The target is a thioesterase domain-containing protein from Myxococcota. Its site combines an extended N-terminal segment, whose backbone is available for strand pairing, with a largely nonpolar helical surface and neighbouring loops rich in basic residues.

Target sequence: MVRRMSQDHAALLNGMQKGWDAAMGIRYLRATLDELEAEIVVSDIHHQQYGLVHGGVYAGWIETLCSAGAAMNAMAKGQSGAVGLENATSFLKAVREGTLRAIARPLTRGRRTQVWEAEIRDGAGALVAQGKVRLMNLERGEKAGGAEVSP

Starting minibinder, 90 residues: MDDRDLPVSVDVEHAGQSVTVELDPTYDADDPNPARLKKGQKKLPKGGYVVSVSLFFVKGTFFLMVSAYNENDDDDGADLFLLIEFTVAR

This is the structural model for those sequences.
Amino acid sequence: MVRRMSQDHAALLNGMQKGWDAAMGIRYLRATLDELEAEIVVSDIHHQQYGLVHGGVYAGWIETLCSAGAAMNAMAKGQSGAVGLENATSFLKAVREGTLRAIARPLTRGRRTQVWEAEIRDGAGALVAQGKVRLMNLERGEKAGGAEVSP
Amino acid sequence: MDDRDLPVSVDVEHAGQSVTVELDPTYDADDPNPARLKKGQKKLPKGGYVVSVSLFFVKGTFFLMVSAYNENDDDDGADLFLLIEFTVAR
């Protein structure tokens, strides 16, 4: 049996990845309770019809990072996870290709809700997108399944 | 893999105190994360600390997530957060 101890959860997050996150090629580089860092290598799947990275990729990626950070923090406090309530993302620079790097950090980690912020930069360090996500923590006693986000 | 080979409890030391946290299966409907196989919590004798432990199995690797937080404190974050990855002989 081989054991490693770490405050970095990137291997766990990369291994659990599926669905939209896996399809987008998100790769976690570092993931602690206080900061997540990830990258995407831009390819055709990220493009909108004009050949620029689709704004939805940025918004979705920021959602993913903030949700993962919030979920780890919720689980560290015995809660089941977290789900997004609101995502406000600004698109600041057009990108066609290259590697994008994202960093997410918490603004608040409350008992019921969390607010996280994230930014995405290109290979030259220029800010490409930034956003904030507000999330609701899921309690252990909510056994009827995940949160249904509906009006 | 046989469930008898998985940890049934984990000893945790935090804030000068030690406890054994019993792990219960999580494959029923009360946990939204299907990769989490077992979990447990236990309060430390002093100080209001709660230790949380989760066992995940992901792509052939086991991960043991160990955390501690103070239930009386509204501050951000947990006081202790460790990920221990291991493999069982194949």

All structures and binding changes here come from computational prediction, not laboratory measurement. Each candidate is made from the running best, initially the starting design, and compared with it.

## Candidate 1

The substitutions F63L and F86N are predicted to weaken binding greatly. Originally, binder F63 in strand 5 rests on target A11 and L12, and binder F86 in strand 6 on target M1 and R3. Losing both rings may strip away nonpolar packing, but the variant cannot be placed reliably, so its contacts are unknown.

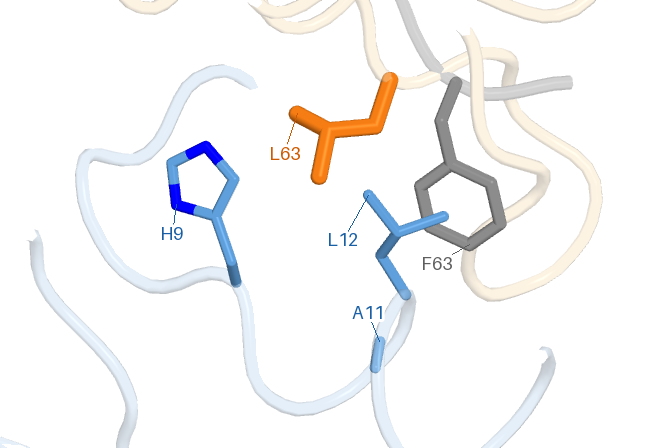
F63L overlaid on the earlier pose, with the old side chain gray, the new one orange and target H9, A11 and L12 blue. The close-ups each come from a single predicted structure, whose polar contacts are dashed; some don't hold up in repeat predictions, and the text doesn't count them.

## Candidate 2

V58N with G77L is expected to reduce affinity sharply. Binder V58 in strand 4 covers target G15 and M16, while the binder's loop residue G77 only grazes the site. No dependable pose emerges. An amide may suit that nonpolar patch poorly, though the loop substitution could also contribute.

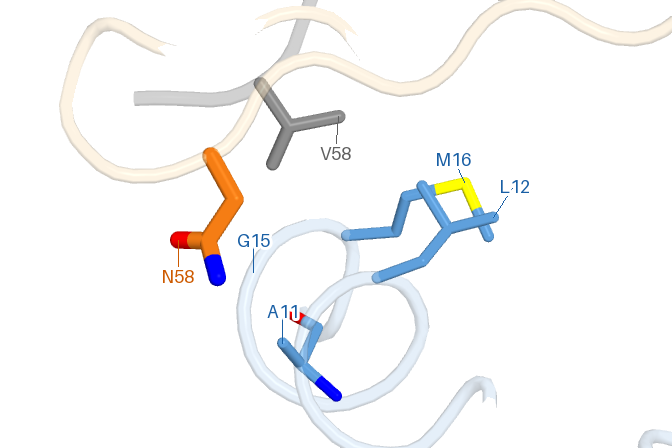
V58N overlaid on the earlier pose, near target G15 and M16.

## Candidate 3

Together, Y69D and I84E are predicted to diminish binding severely. Binder Y69 in strand 5 lies against target K77 and hydrogen-bonds to its backbone; binder I84 in strand 6 touches target R3 and M5. The new arrangement is uncertain, but acids near these basic residues apparently cannot replace the original packing.

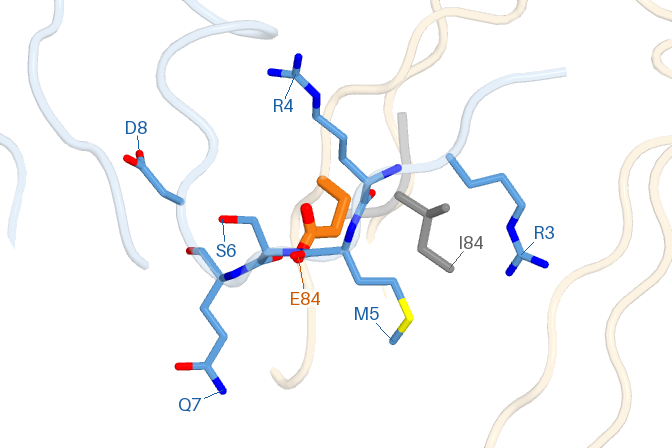
I84E superimposed on the earlier pose, beside target R3, R4 and M5.

## Candidate 4

Pairing P32L with V58Y is predicted to weaken binding. The binder's loop residue P32 had touched target S80, and its V58 had faced target G15 and M16. Tyrosine may be too bulky so close to the helix, although the unreliable pose leaves this unresolved.

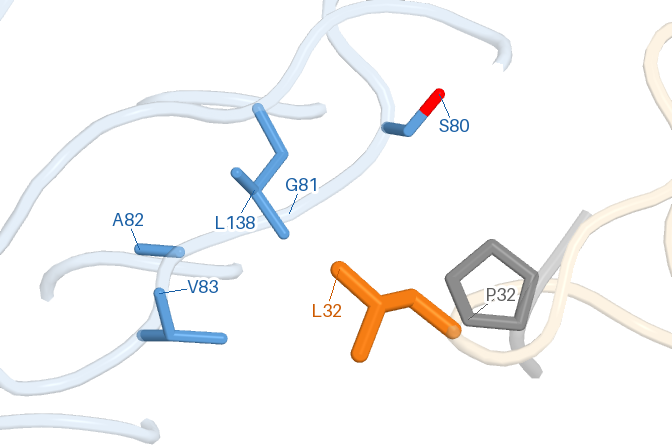
P32L with target S80, G81 and A82.

## Candidate 5

A29L, F81Y and F86L are expected to reduce affinity greatly. The binder's loop residue A29 is peripheral, whereas its F81 in strand 6 sits among target H9, L33 and A76. Burying a hydroxyl there could be costly, as could losing the ring of binder F86, but the new contacts cannot be established.

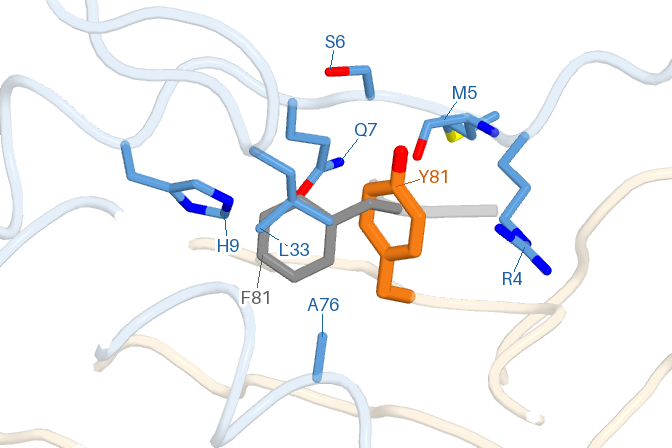
F81Y with target H9, L33 and A76.

## Candidate 6

Combining Q41D, V58T and E85R is predicted to diminish binding sharply. Binder Q41 in strand 3 only skims the target, while binder E85 pairs backbone to backbone with target R4. Without a trustworthy pose, plausible causes include repulsion between arginines and a threonine hydroxyl facing target G15 and M16.

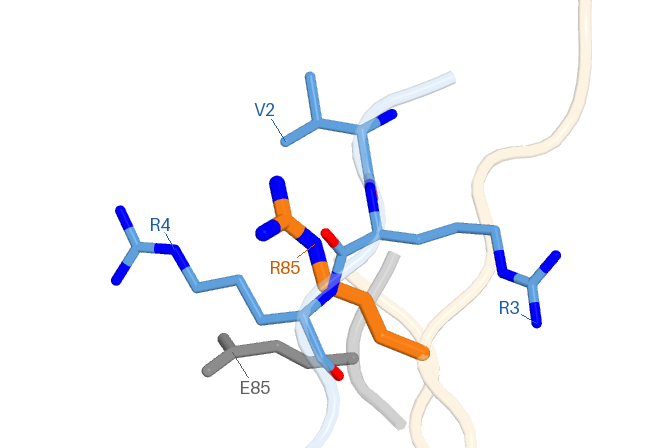
E85R overlaid on the earlier pose, beside target V2, R3 and R4.

## Candidate 7

With D30E, M65Y and L83T, binding is predicted to weaken greatly. The binder's loop residue D30 makes little contact, but its M65 in strand 5 meets target M75. Binder L83 in strand 6 pairs with the backbone of target S6 and leans on target H9 and L12. Changing the size and polarity of both hydrophobic residues may spoil their fit; the variant's placement is uncertain.

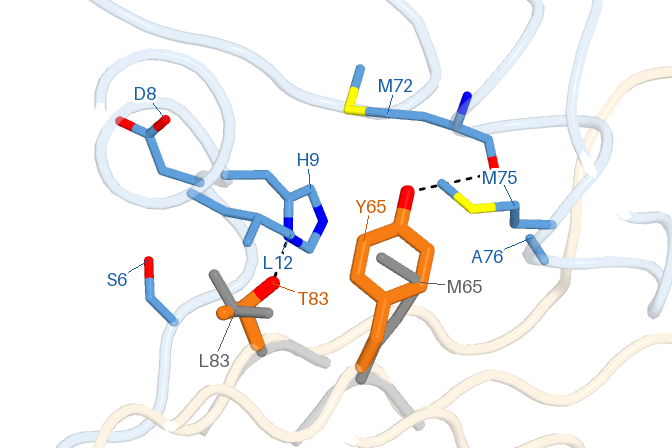
L83T and M65Y with target S6, H9, L12 and M75.

## Candidate 8

F63H, F81H and E85K are expected to reduce affinity steeply. Two binder phenylalanines, which had covered target L12 and L33 respectively, become smaller and more polar, and a positive charge replaces the acid beside target R4. Any of these could matter, and no reliable pose distinguishes them.

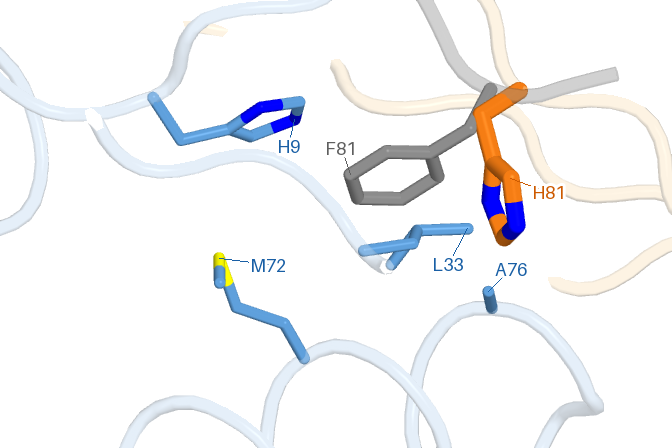
F81H superimposed on the earlier pose, among target H9, L33, M72 and A76.

## Candidate 9

G77P with F81N is predicted to strengthen binding, and this candidate becomes the running best. Where glycine only brushed the target, binder P77 now rests against target R109. Binder N81 still touches target L33 but gives up the ring's packing against target H9 and A76. Proline may stiffen the loop enough to offset that loss, though neither substitution is tested alone.

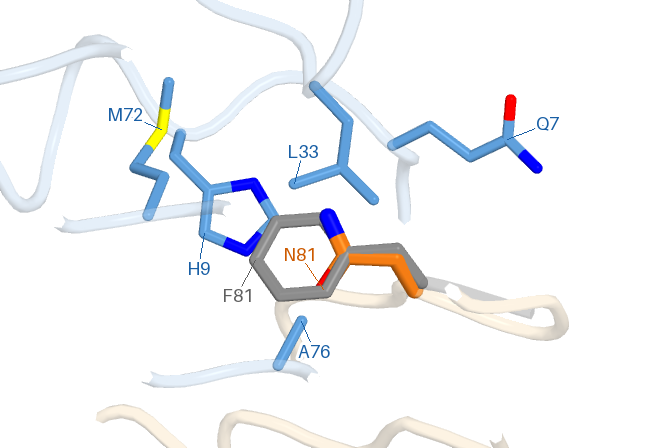
F81N with target H9, L33 and A76.

## Candidate 10

P32Y and L83Y are predicted to diminish binding. The binder shifts, and its Y32 finds no stable contact in place of target S80. Binder Y83 meets target M5, abandoning the backbone bond to target S6 and the packing against H9 and L12. The ring may be too large to preserve the strand pairing.

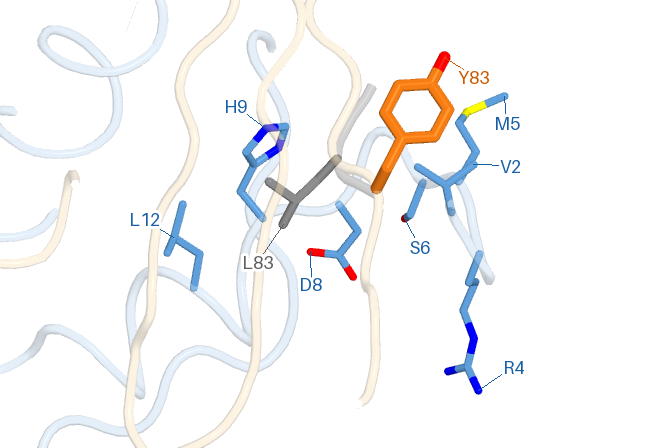
L83Y with target M5, S6, H9 and L12.

## Candidate 11

S54R and L83M are expected to enhance affinity, and both are carried forward. Binder S54 in strand 4 had no lasting contact; arginine reaches target M75 and hydrogen-bonds to the backbone of target Q79. Binder M83, flexible and nonpolar, preserves leucine's contacts with target S6, H9 and L12, although binder P32 leaves target S80. The added reach is a plausible benefit, but the gain belongs to the pair.

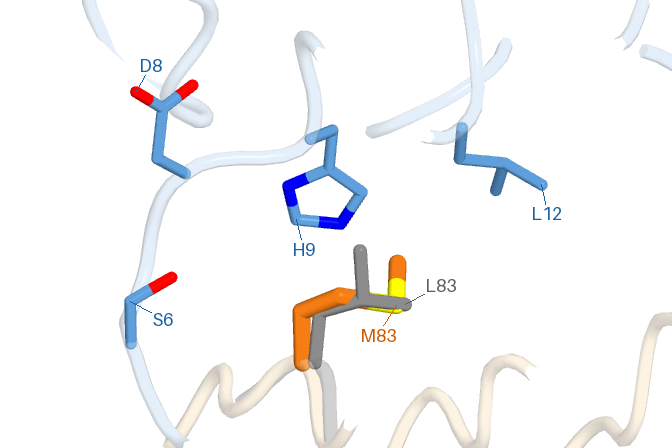
L83M with target S6, H9 and L12.

## Candidate 12

S52V, N81F and I84Y are predicted to boost binding, giving a new running best. In strand 4, binder V52 settles against target G78, which serine scarcely reached. Binder N81, by now hydrogen-bonded to target H9 as well as touching L33, gives way to a ring spanning target Q7, H9, L33, M72 and A76. Binder Y84 keeps target M5 but loses R3.

Elsewhere, binder D75 gains target G110, while binder K39, D73 and A78 give up contacts. Broader nonpolar packing may outweigh those losses.

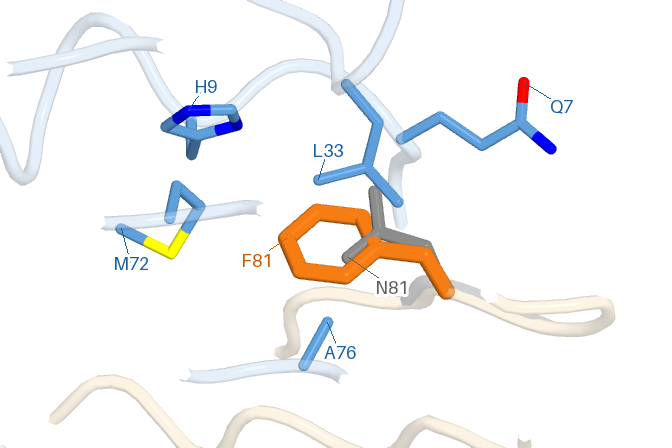
N81F among target Q7, H9, L33, M72 and A76.

## Candidate 13

Adding K38A and R54Y is predicted to weaken binding. Binder position 38 in strand 3 has no persistent contact either way, and binder Y54, like arginine, engages target M75 and the Q79 backbone. These contacts do not explain the decline. Rearrangement nearby may contribute: binder F56 gains packing, while binder M65, D75 and F81 lose some.

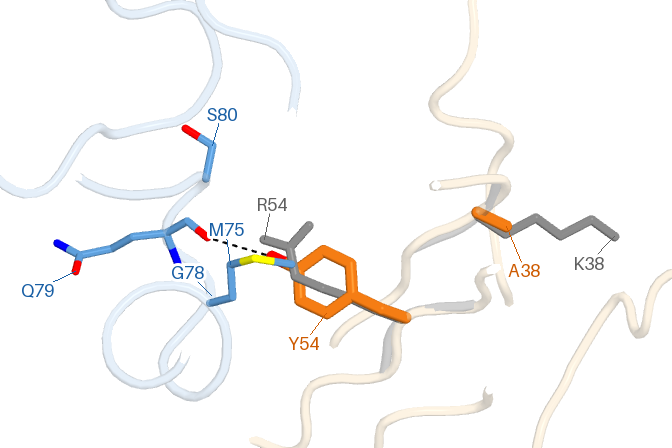
R54Y and K38A with target M75, G78, Q79 and S80.

## Candidate 14

D31S, R36Q and R54F are expected to reduce affinity. The binder's loop position 31 stays out of the interface. Its R36, also in a loop, had hydrogen-bonded to the backbone of target S80, whereas glutamine merely grazes target M75. Binder F54 retains M75 packing but has no side-chain donor for target Q79. Losing both bonds is a likely cause, although other contacts also shift.

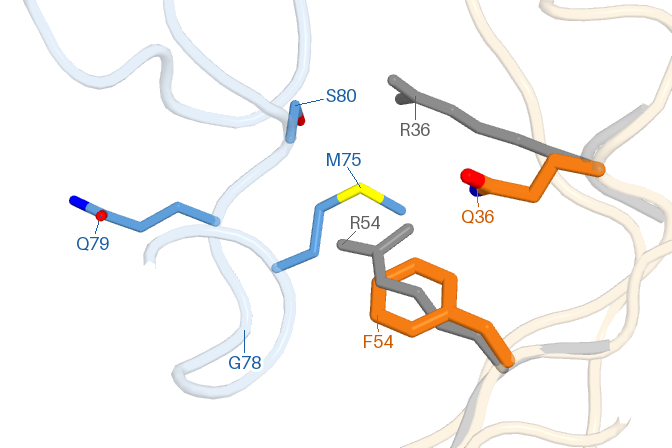
R54F and R36Q with target M75, Q79 and S80.

## Candidate 15

K39W with V58L is predicted to diminish binding greatly. In strand 3, binder W39 lies against target R140, removing a like-charge pairing but also lysine's hydrogen bond to the backbone of target G78. Binder L58 still covers target G15 and M16, yet binder R36, K59 and M65 lose their contacts with target S80, G15 and A76. Despite new contacts elsewhere, the extra bulk may unsettle the fit.

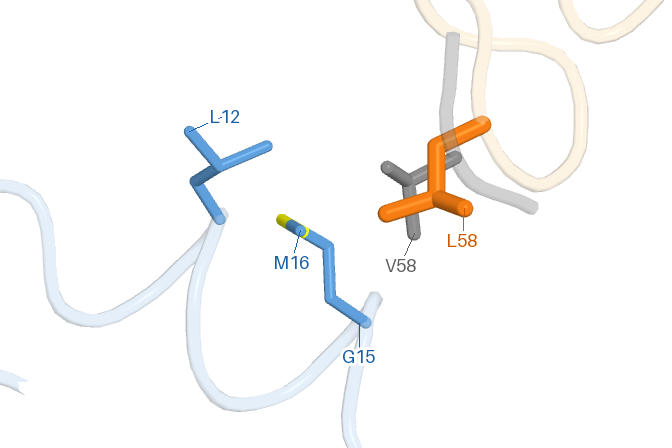
V58L against target L12, G15 and M16.

## The resulting design

Candidate 12 is the overall best, with predicted binding far stronger than the start's. It carries S52V, S54R, G77P, L83M and I84Y, with binder position 81 restored to phenylalanine.

Final sequence: MDDRDLPVSVDVEHAGQSVTVELDPTYDADDPNPARLKKGQKKLPKGGYVVVVRLFFVKGTFFLMVSAYNENDDDDPADLFLMYEFTVAR

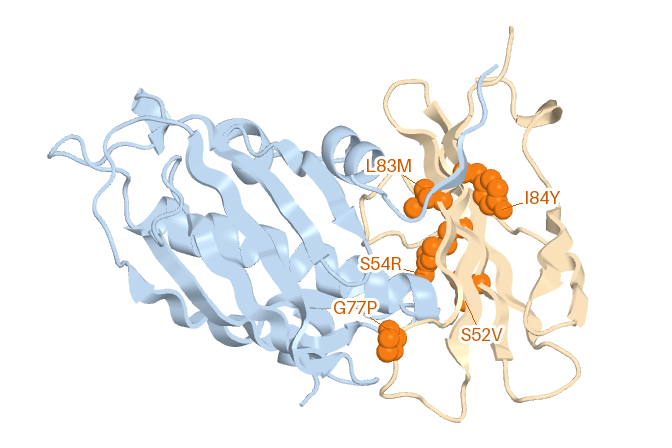
The final complex, with the target pale blue, the binder pale orange and side chains that differ from the start as orange spheres.

## What this target wants

The predictions favor a binder strand that pairs with target S6 and R4 through binder positions 83 and 85. They prefer methionine or leucine at 83, and glutamate at 85, which forms a salt bridge with target R4 in the final model. Binder Y84 and F86 cover the target's N-terminal segment, while nonpolar F56, V58, F63 and F81 cover its helical surface. Asparagine is also tolerated at 81 when accompanied by P77.

Around this core, the favored binder has long hydrogen-bond donors, R36, K39 and R54, reaching the target backbone from G78 to S80, with compact V52 and P77 adding packing.

The predictions disfavor polar or larger residues at binder position 58, tyrosine or threonine at 83, positive charge at 85, aromatic replacements at 39 and 54, and loss of the rings at 63, 69 and 86. Because every candidate combines substitutions, each single-position preference remains an inference.